Nanobody variants against a PadR-domain protein

The target is the transcription regulator PadR N-terminal domain-containing protein from the Terrabacteria group.

Target sequence: MDTQRKKGLLDICVLSVLKQGPSYGYLINGEVSKCIEISESTLYPILKRLESTGSLTTYKQEYNGRTRKYYKITDTGIAKIQEFLNEWEEMKQIYTFIEKNSQEGSL

Starting nanobody, numbered sequentially along the chain: EVQLVESGGGLVQPGGSLRLSCAASGFTIEYHYMAWYRQAPGKGRELVAGIDDDGDTNYADSVKGRFTISRDNAKNTLYLQMNSLRPEDTAVYYCAADPDELDTHEGAQHWGQGTLVTVSS

Predicted complex (target, then binder):
Amino acid sequence: MDTQRKKGLLDICVLSVLKQGPSYGYLINGEVSKCIEISESTLYPILKRLESTGSLTTYKQEYNGRTRKYYKITDTGIAKIQEFLNEWEEMKQIYTFIEKNSQEGSL
Amino acid sequence: EVQLVESGGGLVQPGGSLRLSCAASGFTIEYHYMAWYRQAPGKGRELVAGIDDDGDTNYADSVKGRFTISRDNAKNTLYLQMNSLRPEDTAVYYCAADPDELDTHEGAQHWGQGTLVTVSS
Repeated sequence: MDTQRKKGLLDICVLSVLKQGPSYGYLINGEVSKCIEISESTLYPILKRLESTGSLTTYKQEYNGRTRKYYKITDTGIAKIQEFLNEWEEMKQIYTFIEKNSQEGSL
Repeated sequence: EVQLVESGGGLVQPGGSLRLSCAASGFTIEYHYMAWYRQAPGKGRELVAGIDDDGDTNYADSVKGRFTISRDNAKNTLYLQMNSLRPEDTAVYYCAADPDELDTHEGAQHWGQGTLVTVSS
């Protein structure tokens, strides 16, 4: 998978984890890693970019005497997920066309 | 690989000043909570100063008004300006970083090896 496609998928994977509820970086990394490899050096710039573009917000909450940074998806972020799912539906139709023609080429 | 490398420690007289530096590699300090901790002989490690990814700072009461934490994101370097030094400030100073925790006693994910500051006549 080329680097540009991976970057787009990583953004949506992160947002999809946050659609399940607010979370923090360590848990987000663990959930995203179930489907696509992601490192600390890749995840946290993504989180910052998604915040700066309005796809998520952040808040601070005390946990076990420590202050932890949490991430929460916005309506803009939810819309980005839906846009991806809509585009993916079109891609599935194209994939099916290509797959059919590739399988029937031999006699 | 994540690395934090402290420098700038040394011997200084009471009332003097030192500037500590912490060069970071393998991550971008802009996105992390960064902190200085210190450990005096026979004592536990204690937070001295912290700065979060929004630039908000916090200080131990014992150093307020004397120490200033700052960072240079372009150089990926954390600083501690220490003024009006006292013998009680003698310790090994550690640079620390955590991407998720903003205010910790001991629990930062990344640590430097430390630099010694000695304040004595």

All structures and binding changes here are computed predictions, not laboratory measurements.

1. Problem: Characterise the effect of the binder mutations Asp52→Trp + Asp103→Ser. Solution: Unfavourable: predicted binding suffers, so the start remains the working design. Asp52 in CDR2 forms a salt bridge with target Lys60, which tryptophan cannot replace, while Asp103 in CDR3 only grazes the target. The variant has no reliable pose, so blaming the lost bridge is an inference.

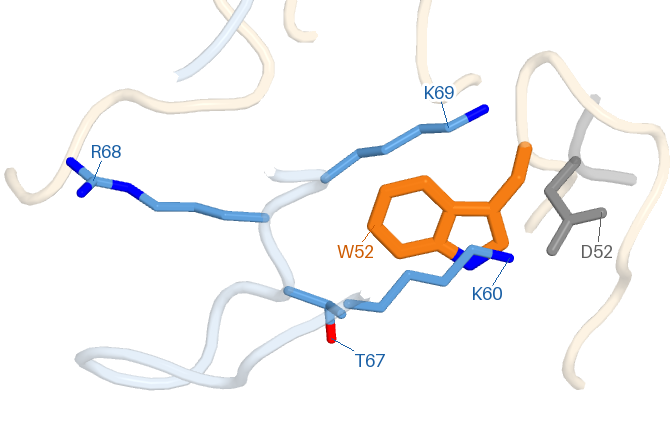
Asp52→Trp near target Lys60 and Lys69, with the old side chain gray, the new one orange and target residues blue. Dashes in these pictures mark polar contacts in a single prediction; some don't hold up in repeat predictions, and the text doesn't count them.

2. Problem: Verdict on Pro99→Gly + Leu102→Val? Solution: Predicted to be detrimental. In CDR3, Pro99 rests against target Tyr44, and Leu102 lies against target Lys60 and Thr67, pairing backbones with the latter. Glycine may loosen the loop and valine may reach less far, but the variant cannot be placed with confidence.

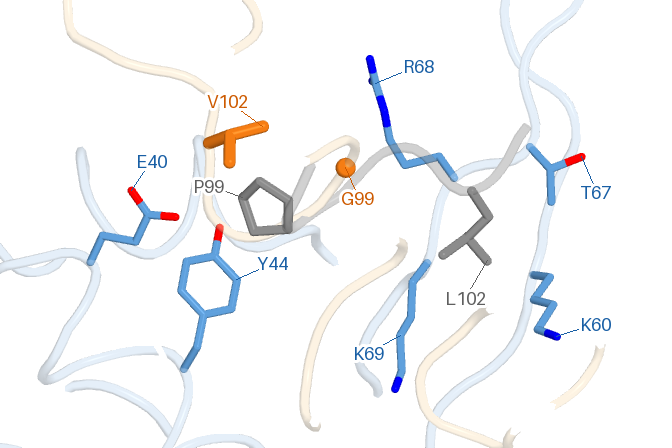
Pro99→Gly + Leu102→Val laid onto the earlier pose, near target Tyr44, Lys60 and Thr67.

3. Problem: Does Gly26→Ile + Leu102→Asn weaken binding? Solution: Yes, it is predicted to. Gly26 in CDR1 merely brushes target Ser41. Polar asparagine may substitute poorly for leucine's packing, although, with no dependable pose, the added isoleucine could equally be responsible.

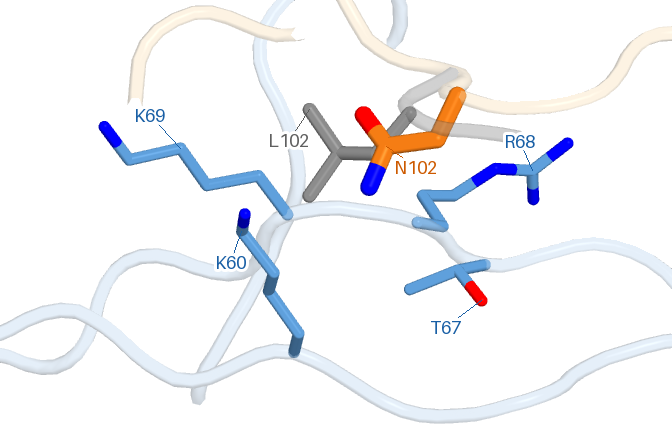
Leu102→Asn near target Lys60 and Thr67.

4. Problem: Gain, loss or no change from His32→Tyr + Leu102→Tyr? Solution: A predicted gain, and this becomes the working design. Tyr32 in CDR1 retains a hydrogen bond to target Glu40 and packs against that residue instead of target Tyr44. Tyr102 preserves leucine's contacts, and binder Asp53 gains a salt bridge with target Lys48. The larger rings may fill the interface better, but neither can be credited alone.

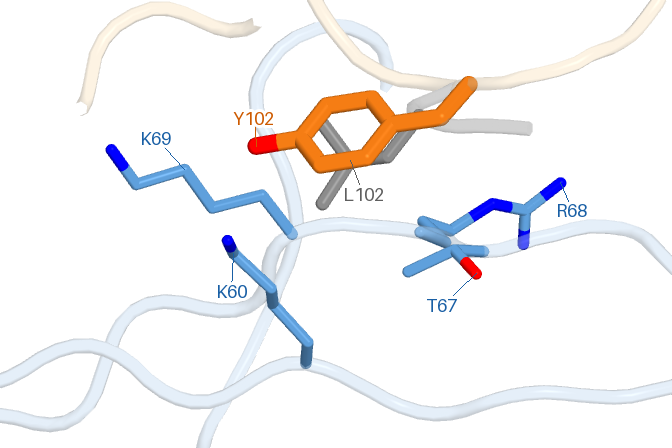
Leu102→Tyr near target Lys60 and Thr67.

5. Problem: Characterise the effect of Asp100→Ser + Asp103→His. Solution: Strongly unfavourable: predicted binding suffers badly. Asp100 in CDR3 hydrogen-bonds to target Tyr44 and the backbone of target Gly25 and Tyr26, whereas Asp103 makes only glancing contact. No convincing pose emerges; serine is plausibly too short to reproduce the carboxylate's network.

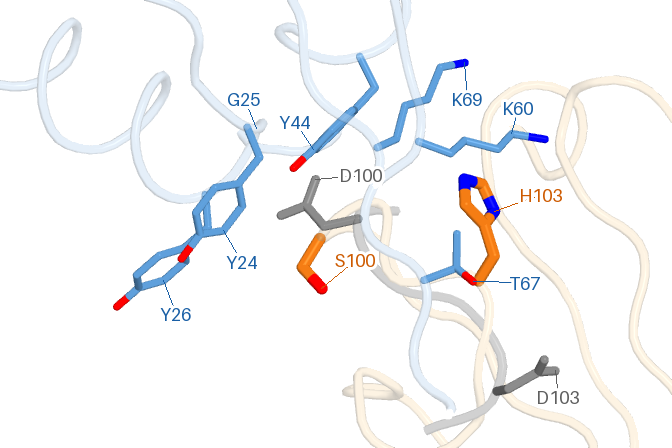
Asp100→Ser + Asp103→His laid onto the earlier pose, near target Gly25, Tyr26 and Tyr44.

6. Problem: Verdict on Pro99→Arg + Glu101→Leu? Solution: Highly detrimental in the prediction. Glu101 forms a salt bridge with target Arg68, which leucine cannot make. Arginine replaces the compact ring beside target Tyr44 with a long, positive chain. The pose is uncertain, but both mutations make CDR3 less negative, which probably suits this basic surface poorly.

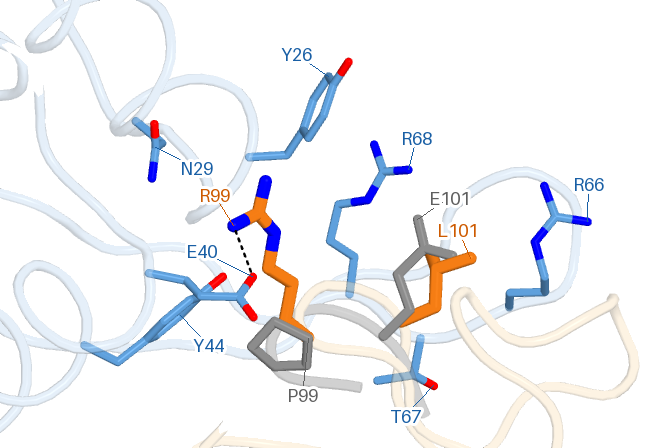
Pro99→Arg + Glu101→Leu near target Tyr44, Arg66 and Arg68.

7. Problem: Does Tyr31→Met + Asp100→Trp weaken binding? Solution: Yes, computed binding falls sharply. Tyr31 in CDR1 lies against target Tyr44, Pro45 and Lys48. Methionine lacks its flat ring, and tryptophan puts bulk where Asp100 makes close polar contacts. Either could explain why no trustworthy pose is found.

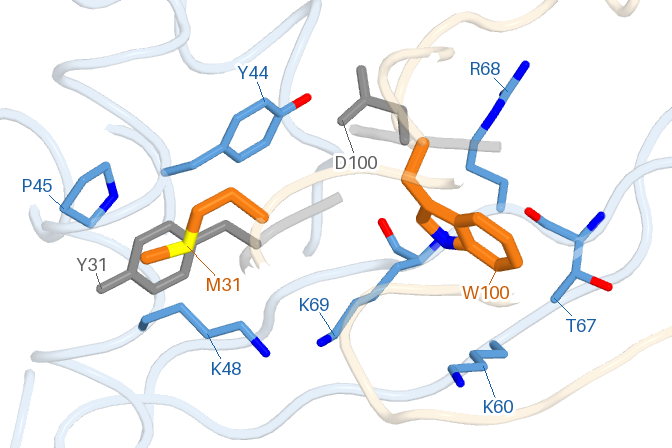
Tyr31→Met + Asp100→Trp near target Tyr44, Pro45, Lys48 and Lys69.

8. Problem: Gain, loss or no change from Asp103→Leu + His110→Asp? Solution: A large predicted loss. Leu103 gains packing against target Arg66, but position 110 in CDR3 gives up its hydrogen bond to target Glu40, and binder Tyr32 stops packing there. Glu40 may repel the new aspartate, though the two mutations are not separated.

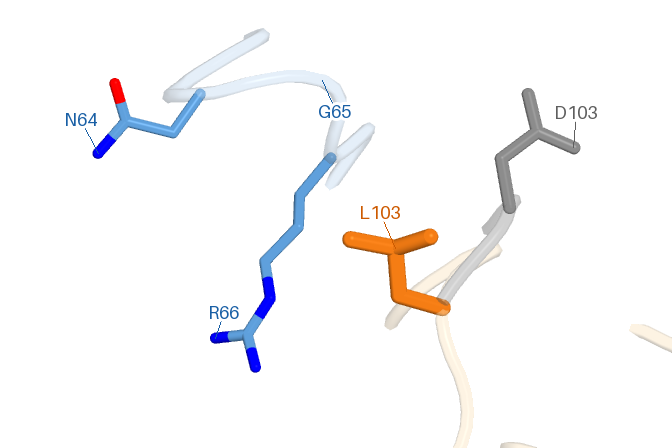
Asp103→Leu near target Asn64, Gly65 and Arg66.

9. Problem: Characterise the effect of Asp52→Arg + Pro99→Leu. Solution: Very unfavourable: modelled binding is much poorer. Arginine puts a positive charge where Asp52 pairs with target Lys60, and leucine removes proline's backbone constraint beside target Tyr44. Repulsion and a reshaped loop are reasonable suspects, with no reliable pose to confirm them.

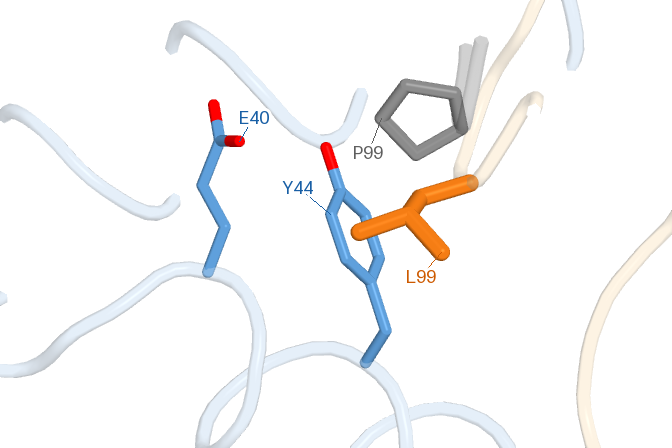
Pro99→Leu near target Glu40 and Tyr44.

10. Problem: Verdict on Asp53→Pro + Tyr102→Glu? Solution: Predicted to be severely detrimental. Proline cannot keep Asp53's salt bridges with target Lys48 and Lys69, and may distort CDR2. Glutamate removes the ring lying against target Lys60 and Thr67. The complex is too uncertain to apportion blame.

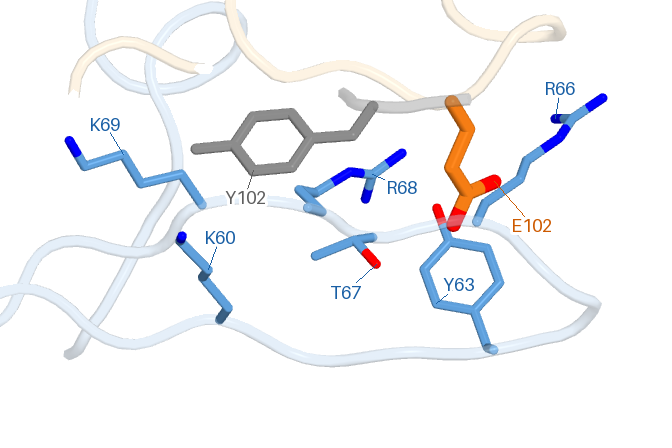
Tyr102→Glu laid onto the earlier pose, near target Lys60, Arg66 and Thr67.

11. Problem: Does Asp100→Met + Tyr102→Val weaken binding? Solution: Yes, greatly, according to the prediction. Methionine lacks the carboxylate that engages the target backbone at Gly25 and Tyr26, and valine offers target Lys60 and Thr67 less surface than tyrosine. Both losses may matter, but the binder's placement is unresolved.

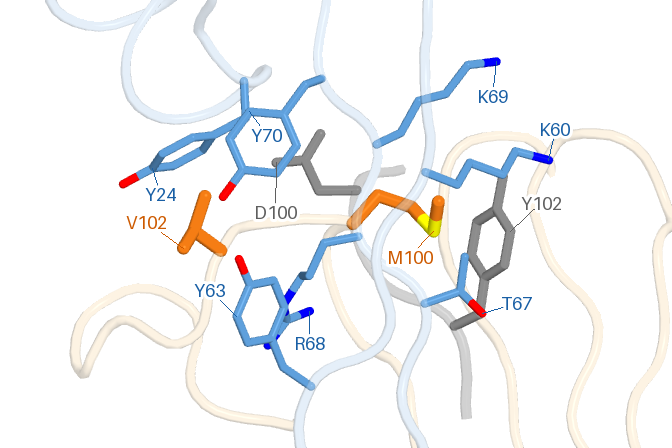
Asp100→Met + Tyr102→Val near target Tyr24, Lys60, Thr67 and Lys69.

12. Problem: Gain, loss or no change from Asp53→Arg + Glu101→Gln? Solution: A steep loss in computed binding. Asp53 pairs with target Lys48 and Lys69, and Glu101 with target Arg68. Reversing one charge and neutralising the other probably spoils that complementarity, and no credible pose remains.

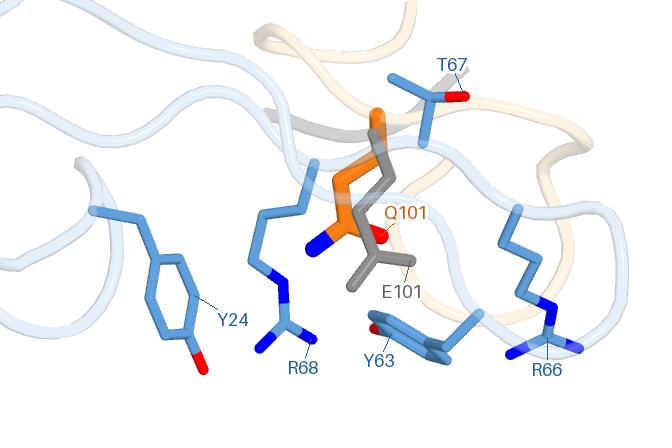
Glu101→Gln laid onto the earlier pose, near target Arg66 and Arg68.

13. Problem: Characterise the effect of Asp98→Ala + Ala108→Val. Solution: Strongly unfavourable for predicted binding. Neither original CDR3 residue contacts the target consistently, and Val108 only skims target Tyr26. Despite some new contacts elsewhere, binder Tyr32 loses its hydrogen bond to target Glu40, and binder Asp100 its hold on target Tyr24 and Gly25. This suggests an indirect effect through loop shape.

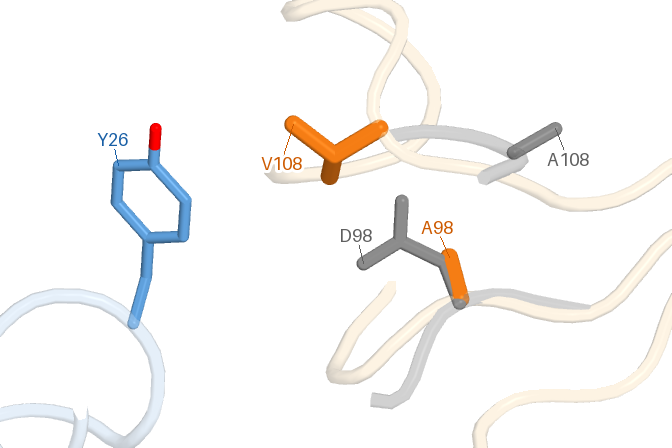
Asp98→Ala + Ala108→Val with target Tyr26, the old binder laid onto the new pose.

14. Problem: Verdict on Asp52→Glu + Asp98→Gly? Solution: Predicted to be beneficial, and this becomes the working design. The longer Glu52 keeps the salt bridge with target Lys60 and adds packing, while Gly98 makes no lasting contact. The pose shifts: binder Pro99 reaches target Tyr26, and binder Tyr32 now packs against target Tyr44 and bonds to the backbone of target Glu40. Glycine may let CDR3 settle differently, but its contribution is not isolated.

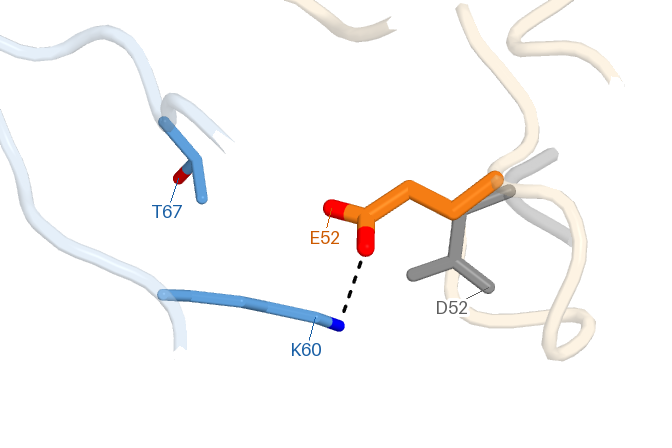
Asp52→Glu near target Lys60 and Thr67.

15. Problem: Does Glu52→Asp + Ala108→Gly weaken binding? Solution: No, it strengthens predicted binding, and both mutations enter the working design. Asp52 still pairs with target Lys60, so glutamate's extra length looks dispensable. Gly108 makes a backbone hydrogen bond to target Tyr26, which alanine only brushes, perhaps because losing the methyl group allows a closer approach. Binder Asp53 and Asp54 also add polar contacts with target Lys48, although Asp54 nears the like-charged target Glu51.

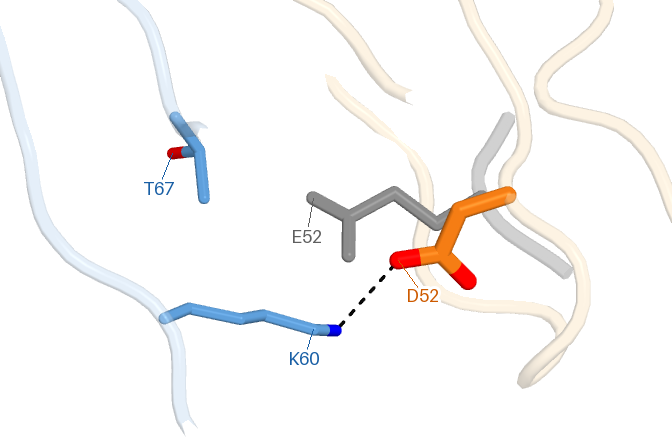
Glu52→Asp near target Lys60 and Thr67.

16. Problem: Gain, loss or no change from Tyr102→Glu + Gly108→Ala? Solution: Essentially no predicted change, so the working design stays. Tyr102 by now lies against target Tyr63, Arg66 and Arg68. Glutamate keeps that packing and the backbone pairing with target Thr67, adding a salt bridge to Arg66 and a hydrogen bond to target Asn64. Ala108 loses the bond to target Tyr26, but binder Gly107 makes one instead. Gains and losses appear to cancel.

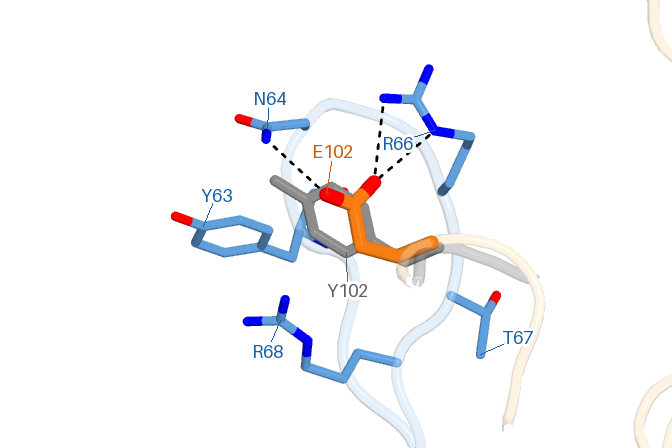
Tyr102→Glu near target Tyr63, Asn64, Arg66 and Arg68.

17. Problem: Characterise the effect of Tyr31→Gly + Asp103→Lys. Solution: Very unfavourable: predicted binding drops heavily. Asp103, once peripheral, now packs against target Tyr24 and Tyr26 and pairs with target Arg68, which would probably repel lysine. Glycine removes the ring covering target Tyr44, Pro45 and Lys48. With no secure pose, either explanation remains possible.

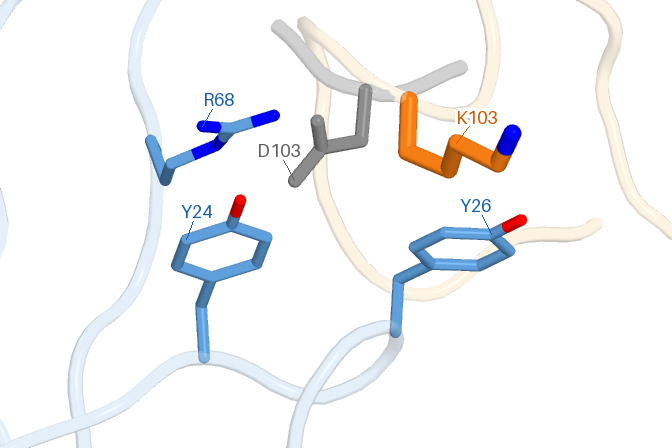
Asp103→Lys near target Tyr24, Tyr26 and Arg68.

The best design overall is variant 15, which differs from the start by His32→Tyr + Asp98→Gly + Leu102→Tyr + Ala108→Gly. Its interface is confidently modelled, and its predicted binding is far better than that of the start.

Final sequence: EVQLVESGGGLVQPGGSLRLSCAASGFTIEYYYMAWYRQAPGKGRELVAGIDDDGDTNYADSVKGRFTISRDNAKNTLYLQMNSLRPEDTAVYYCAAGPDEYDTHEGGQHWGQGTLVTVSS

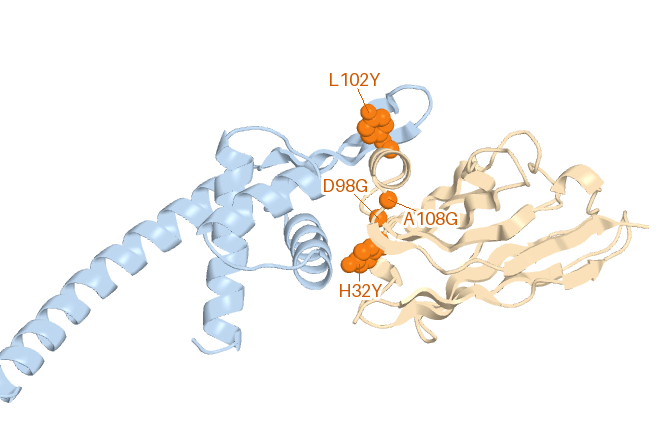
The final complex, with the target pale blue, the binder pale orange and side chains that differ from the start as orange spheres.

What, then, does this target want? The predictions favour acidic side chains facing its lysines and arginines. Binder Asp52, Asp53, Asp54 and Asp56 meet the target patch of Lys48, Lys60 and Lys69, with glutamate also accommodated at 52. In CDR3, Asp100, Glu101 and Asp103 engage the target strand from Arg66 to Lys69.

They also favour tyrosines at binder positions 31 and 32, against the target helix bearing Glu40 and Tyr44, and proline at 99, against target Tyr26 and Tyr44. Binder position 102 pairs backbones with target Thr67 and, in the final pose, appears to accept tyrosine or glutamate. Glycines at 98 and 108 seem to help CDR3 fit.

The predictions disfavour removing or reversing the binder's interface acids, especially replacing Asp100, as well as stripping the ring from Tyr31, replacing Pro99, and placing valine at 108 or aspartate at 110. Because every variant carries paired mutations, these preferences for individual positions remain inferences.